# A nanobody against a MazF family regulator

An arginine on one strand of the target meets the starting nanobody in several ways at once, through a salt bridge, a hydrogen bond and side-chain packing. Beside it lies a nonpolar patch of isoleucine, valine and proline. The target is a MazF family transcriptional regulator from Candidatus Desulfobacillus denitrificans.

Target sequence: MTNSDDARIRSWDVVILPFPFTERNAAKVRPAVVVSSEALHGRAGKFFLAMITSAGHAPVEGDVGISDIETAGLPVDSRVRPSKLATVERSAFRKRIGTLPKADRLHVLSSLHRFLAS

Starting nanobody: QVQLQESGGGLVQAGGSLRLSCKASGIDIRNFFMTWYRQAPGKERELVALIVKERIRDTVDSVKGRFTISRDNVQNTVYLEMNNLKPEDTAVYYCNAYDLADDEDYWGQGTQVTVSS

Predicted structure:
Amino acid sequence: MTNSDDARIRSWDVVILPFPFTERNAAKVRPAVVVSSEALHGRAGKFFLAMITSAGHAPVEGDVGISDIETAGLPVDSRVRPSKLATVERSAFRKRIGTLPKADRLHVLSSLHRFLAS
Amino acid sequence: QVQLQESGGGLVQAGGSLRLSCKASGIDIRNFFMTWYRQAPGKERELVALIVKERIRDTVDSVKGRFTISRDNVQNTVYLEMNNLKPEDTAVYYCNAYDLADDEDYWGQGTQVTVSS
């Protein structure tokens, strides 16, 4: 088995990266969660990210509270914002800091599906 | 009011060491993504190191093994220990605090590090 296992970014990892969702700012880092499948990661080398933001602000439709911020590696109560997506390559990531708790994943998927065109 | 004050910069010979400090007021650094950036003349500001929570730390490849980021929660201060300094490390070093709650970055004024060959 080759060396892809421990350093590899996987679905539902929480990551930090210098490339935010709506405007480019290479000097700044932001947290996000990987919401794409392993098929996209392996075949295309691409990752879909959903923005993470604080739970202290008014929620935007589709936000999902993060049930265990310690597992996610986050310093404060936070939400996943499925309405803010980005596509990046592996080279954009600085570091994996945690993983989204399993209990939250279905809620994030439900929000994503609800926002897709029919 | 959030304020970040860097200190500890200066002139040092190649191979030398410096310890930068970033004293924060108006925030609790435990709740922030704390980072060091640097900007050399004529270049874009670049990430150097970050710390979030006690044990999540990262440094960029160009300084890995030479620079260490740490923090002191009692003093509300973030440090950058810089060893084996090289002329290419010459830059203004900036402390940054990212507030996930407000989606705001707070910046210090910077401290100059100059490494002579």

All structures and outcomes here are computed, and none has been confirmed by experiment. Numbering runs sequentially along each chain rather than following an antibody scheme. Mutated residues always belong to the binder, and each trial is compared with the working design, the best found up to that point.

## CDR2 and its flanking loops

Trial 1 makes K53P/R55G/R57T in CDR2. Lys53 forms a salt bridge with target Glu70, touches Gly73 and hydrogen-bonds to the Leu74 backbone, whereas Arg55 has no lasting contact and Arg57 only grazes target Lys95. The variant ranks better and becomes the working design. Pro53 rests on target Pro75, and binder Leu50 now reaches the target's Val29 and Arg94, although some packing is lost elsewhere. Proline and glycine may favor a loop shape worth more than the lost salt bridge.

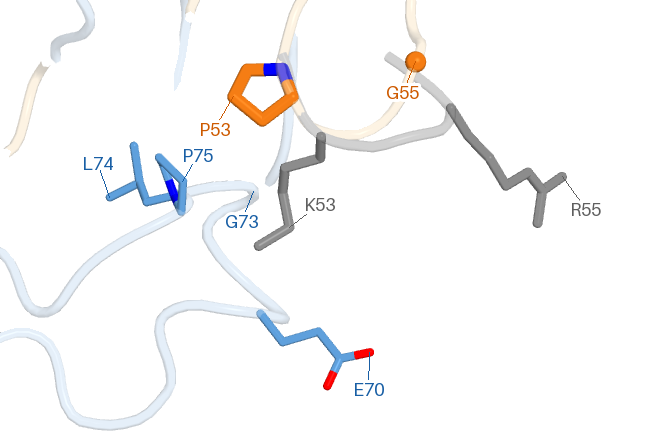
K53P and R55G near target Glu70, Gly73, Leu74 and Pro75, with old side chains gray, new ones orange and target residues blue. Here and below, any dashes link polar atoms that lie close in one sampled model; the text goes by what most predictions agree on, which may be fewer bonds.

In trial 2, N31I/A101K changes CDR1 and CDR3. Asn31 brushes target Pro75, while Ala101 lies against target Val76 and makes backbone hydrogen bonds to Ser54 and His57. Tighter binding is predicted, and both mutations are kept. Ile31 still only brushes Pro75, and Lys101 retains Ser54 and Val76 but loses His57, so the contacts do not explain the gain.

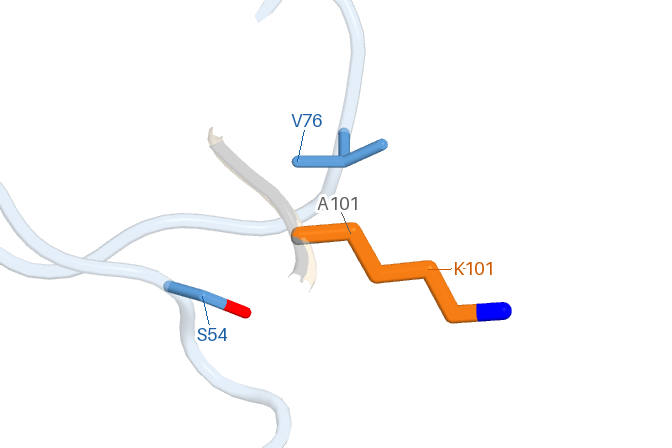
A101K beside target Ser54 and Val76.

Trial 3, L50P/D58S, alters both ends of CDR2. Leu50 lies against target Val29 and Arg94, and Asp58 forms a salt bridge with that arginine while touching Lys95. This pair ranks far worse. Pro50 contacts target Ile16 instead, and Ser58 hydrogen-bonds to the Arg94 backbone but cannot pair with its charge. The lost salt bridge, a strand distorted by proline, or both could be responsible.

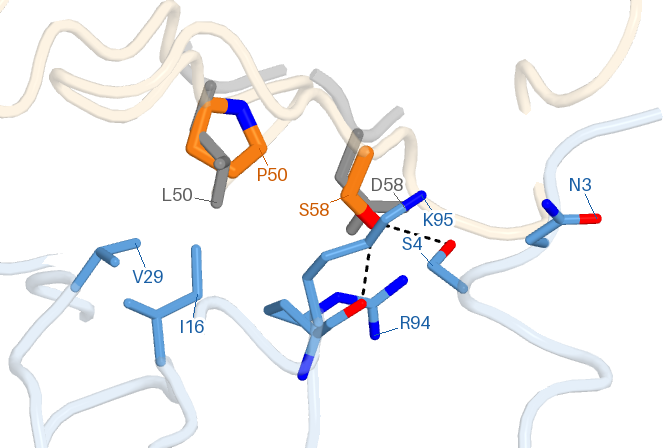
D58S and L50P with target Ile16, Val29, Arg94 and Lys95.

## The nonpolar patch and its rim

Trial 4 introduces T57Q/K101F. Thr57 scarcely reaches target Lys95, and Lys101 meets target Ser54 and Val76. The variant is predicted to bind more weakly. Gln57 stays peripheral, while Phe101 adds contact with target Gly56 and a backbone hydrogen bond to His57. Nothing in these contacts accounts for the decline.

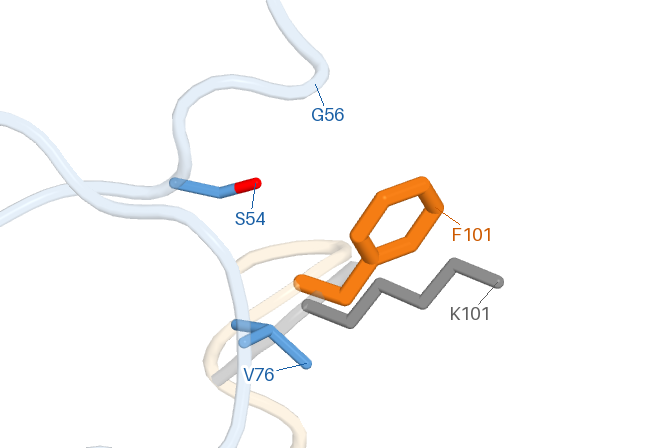
K101F with target Ser54, Gly56 and Val76.

Trial 5 is the single mutation L100Y, at a CDR3 leucine nestled among target Pro31, Thr53 and Val76. It ranks worse. Tyr100 reaches further, hydrogen-bonding to target Ser78 and the backbone of Thr53 and Ser54. However, binder Phe33 loses target Pro75, and binder Tyr37 and Leu47 lose target Val29. The larger ring probably fits only by shifting the rest of the nanobody.

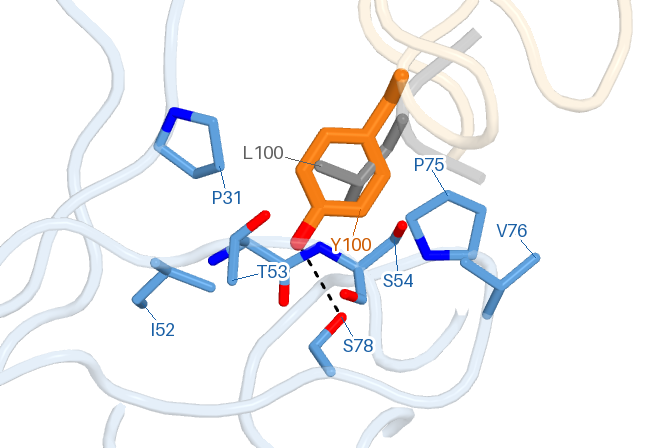
L100Y among target Pro31, Thr53, Ser54, Val76 and Ser78.

F33L/L50G, in trial 6, shrinks two nonpolar side chains. Phe33 spans target Ile16 and Pro75, and Leu50 covers target Val29 and Arg94. Predicted binding is far weaker, and the nanobody has no reliable placement. Removing this much bulk probably leaves the nonpolar patch poorly covered.

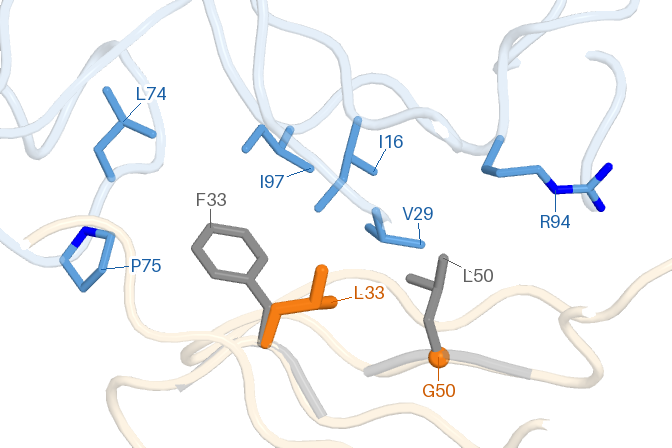
F33L and L50G laid onto the earlier design's pose, near target Ile16, Val29, Pro75 and Arg94.

Trial 7 combines F33I/D58K, replacing the ring over target Ile16 and Pro75 and the acid paired with target Arg94. The result ranks far worse, with no dependable model of the complex. Lysine would put a positive charge beside Arg94 and Lys95, and isoleucine lacks the ring's broad face, so either could be the cause.

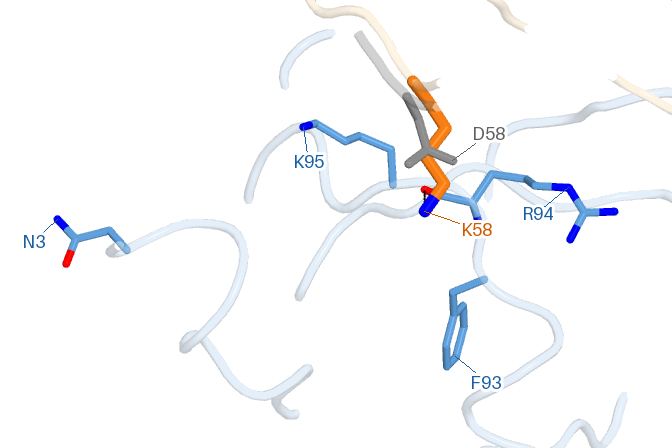
D58K near target Phe93, Arg94 and Lys95.

## CDR3 and the basic residues

Trial 8 makes D102R/E104V in CDR3, where Asp102 skims target His57 and Glu104 has no persistent partner. The variant is predicted to bind more tightly and becomes the working design. Arg102 and Val104 remain as peripheral as their predecessors. Elsewhere, binder Ile31 settles onto target Pro75 and binder Leu47 leaves target Val29. The benefit may come indirectly from loop shape or charge.

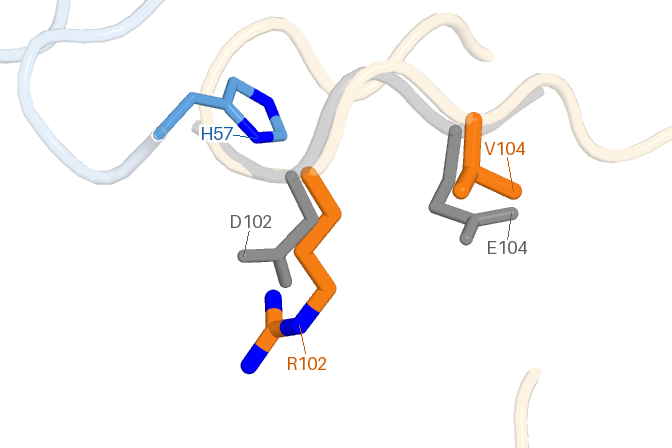
D102R and E104V near target His57.

In trial 9, F33G/I56T/Y98M touches every CDR. Phe33 covers target Ile16 and Pro75, Ile56 lies against target Lys95 and Ile97, and Tyr98 rests on target Arg30. The combination ranks far worse and yields no trustworthy binding geometry. Losing both rings and a nonpolar contact plausibly strips away too much packing, though the blame cannot be divided.

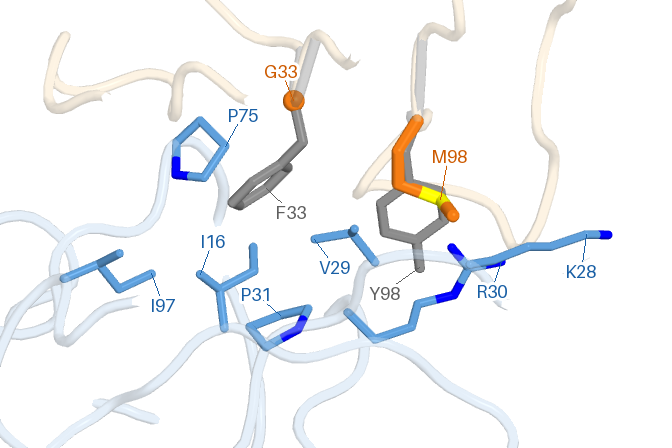
Y98M and F33G laid onto the earlier design's pose, near target Ile16, Arg30, Pro31 and Pro75.

Trial 10 applies D58V/Y98F/D103N. Asp58 pairs with target Arg94, while Tyr98 and Asp103 engage target Arg30 by packing and by a salt bridge, respectively. Much weaker binding is predicted. Phe98 still rests on Arg30, but Asn103 only grazes it, and Val58 keeps just Lys95. Binder Leu50 and Thr59 also lose Arg94. Neutralizing the acids is the likeliest cause, and a new salt bridge from binder Asp105 to target Lys28 does not make up for it.

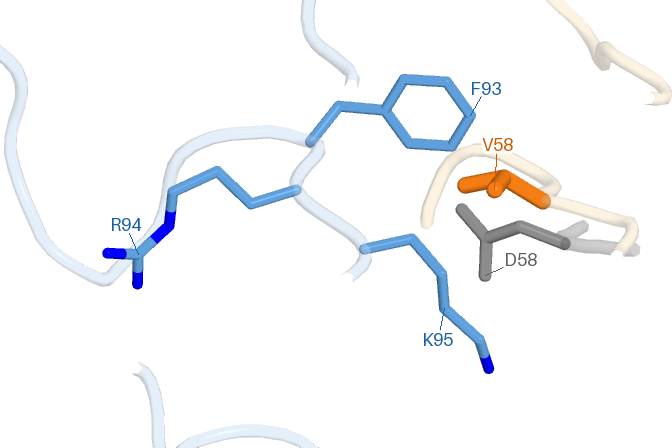
D58V beside target Phe93, Arg94 and Lys95.

Trial 11 is I31V/D105G. Ile31 sits on target Pro75, and Asp105 touches target Lys28 while forming a salt bridge with Arg30. This variant ranks worse. Val31 hardly reaches Pro75, Gly105 has no stable contact, and binder Tyr37 loses its hydrogen bond to the backbone of target Ala27. The missing charge pair and the shorter reach may both contribute.

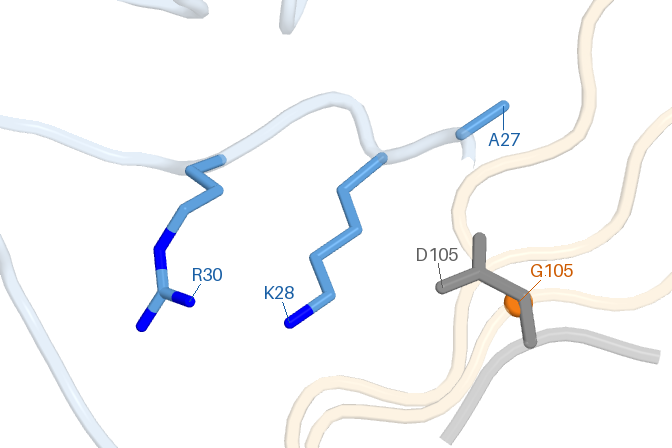
D105G near target Ala27, Lys28 and Arg30.

Trial 12, Y98F/R102H, changes the ring on target Arg30 and the side chain skimming target His57. Predicted binding is about the same, and the working design stays. Both replacements keep those contacts. The tyrosine hydroxyl thus appears dispensable, which supports suspecting the acids in trial 10.

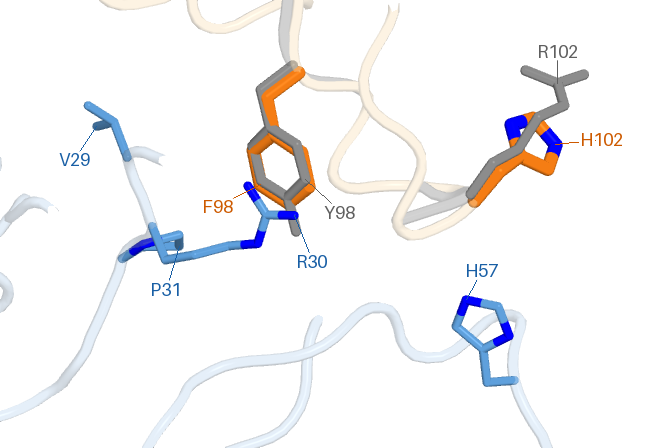
Y98F and R102H with target Arg30 and His57.

## Across the centre of the interface

Trial 13 brings together L50F/D58E/L100P. Leu50 contacts target Val29 and Arg94, Asp58 pairs with Arg94, and Leu100 sits among target Pro31, Thr53 and Val76. The variant ranks far worse, and its position on the target is uncertain. Crowding by phenylalanine, the longer acid and proline's constraint on CDR3 are all possible causes.

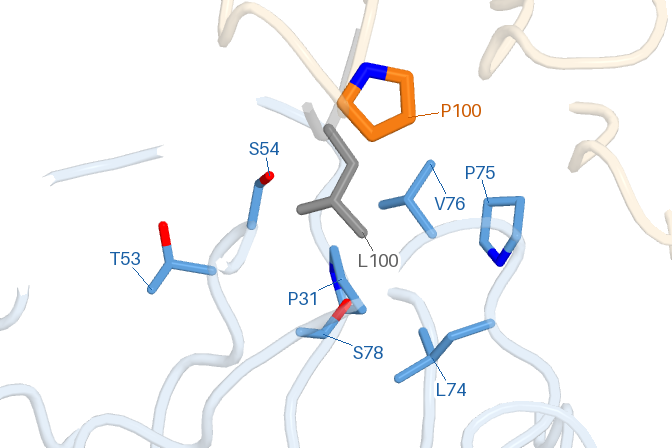
L100P among target Pro31, Thr53, Ser54 and Val76.

In trial 14, F33Y/D58Y/D105Q replaces the ring over target Ile16 and Pro75, along with the acids paired with target Arg94 and Arg30. The design is predicted to bind far more weakly. Tyr33 preserves the ring's contacts, but Tyr58 merely leans on Arg94, and Gln105 hydrogen-bonds to the backbone of target Ala26 instead. The lost salt bridges offer the simplest explanation.

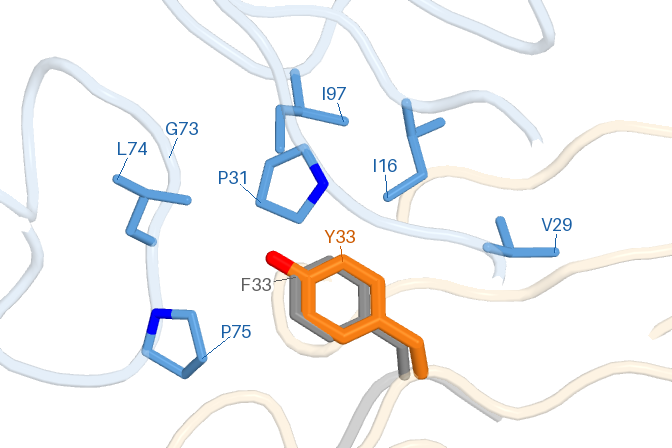
F33Y with target Ile16, Val29, Pro31 and Pro75.

Trial 15 makes the nonpolar exchanges I56L/L100F. Ile56 touches target Lys95 and Ile97, and Leu100 meets target Pro31, Thr53 and Val76. The pair ranks far worse. Leu56 loses Lys95, while Phe100 spreads onto target Ile52, Ser54, Pro75 and Ser78, and binder Ile31 loses Pro75. As with tyrosine, a ring at position 100 may displace its neighbors, although I56L could share the cost.

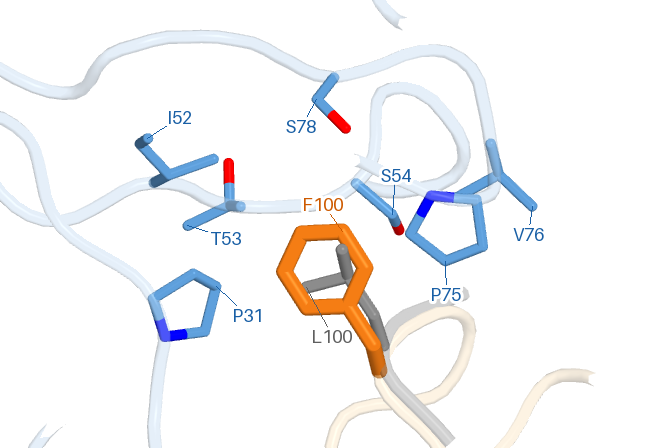
L100F among target Pro31, Ile52, Thr53, Pro75 and Val76.

D58E/Y98W, in trial 16, enlarges the acid at target Arg94 and the ring on target Arg30. Predicted binding is much weaker, and no reliable arrangement emerges. Because charge and aromatic character are both preserved, size or reach probably matters at one or both positions.

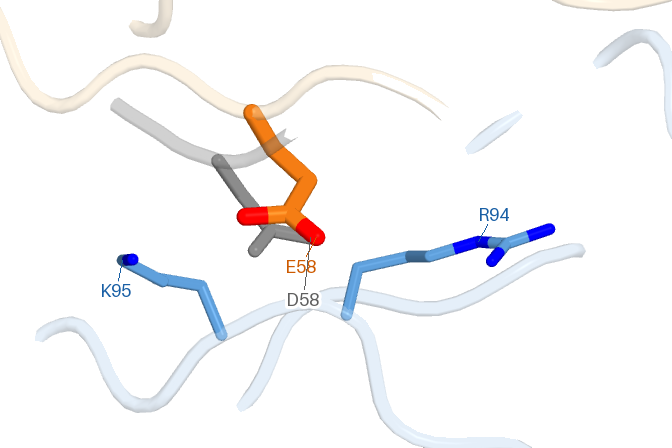
D58E beside target Arg94 and Lys95.

Trial 17 makes E54T alone, at a CDR2 glutamate resting on target Gly73. It ranks better and is adopted. Thr54 keeps the same contact, so the contacts give no direct explanation. Removing a negative charge near target Glu70 may relieve repulsion.

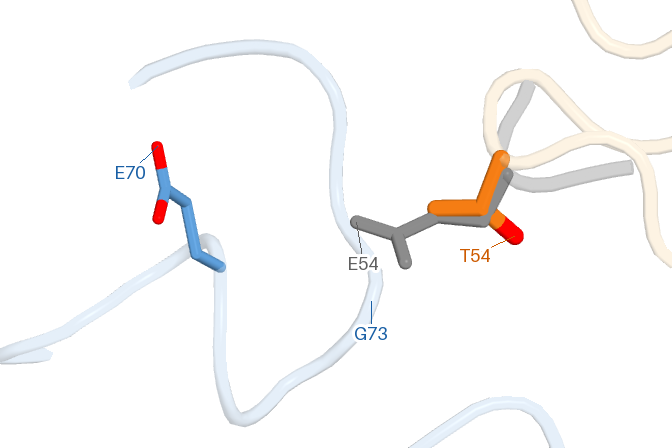
E54T near target Glu70 and Gly73.

## What the target asks of a binder

The best design overall carries N31I/K53P/E54T/R55G/R57T/A101K/D102R/E104V. It ranks far better than the starting nanobody, and its interface is predicted with confidence.

Final nanobody: QVQLQESGGGLVQAGGSLRLSCKASGIDIRIFFMTWYRQAPGKERELVALIVPTGITDTVDSVKGRFTISRDNVQNTVYLEMNNLKPEDTAVYYCNAYDLKRDVDYWGQGTQVTVSS

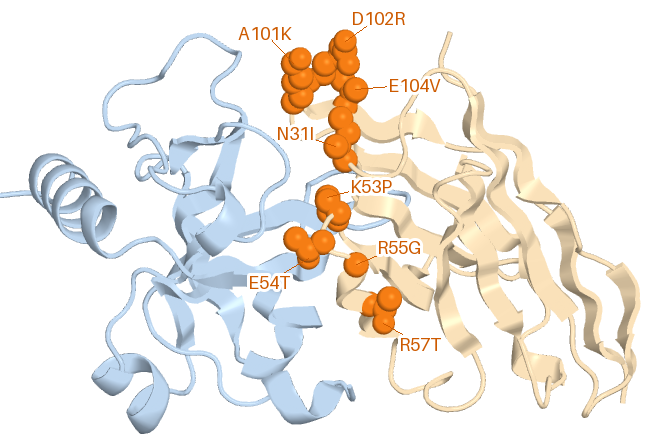
The whole final complex, with the target pale blue, the binder pale orange and side chains that differ from the start as orange spheres.

The predictions favor acids facing the target's arginines: binder Asp58 at Arg94, and binder Asp103 and Asp105 at Arg30. Every variant that replaces Asp58, even with glutamate, ranks far worse, though it is never changed alone. Target Arg30 also takes an aromatic ring from binder position 98, where tyrosine and phenylalanine appear to serve alike.

Between the arginines, the predictions favor closely fitted nonpolar side chains. Binder Phe33 covers target Ile16 and Pro75, binder Leu50 covers Ile16 and Val29, and binder Ile56 meets Ile97, with the evidence for each coming from combined mutations. Binder Leu100 suits the hollow at target Pro31, Thr53 and Val76, where tyrosine alone is enough to weaken predicted binding.

The gains come from the rim, in the CDR2 turn, position 31 and the outer part of CDR3, with only threonine at binder position 54 isolated as a cause. On these predictions, a designer should explore that rim while avoiding loss of the arginine-facing acids, shrinkage of the nonpolar core, and bulky rings at position 100.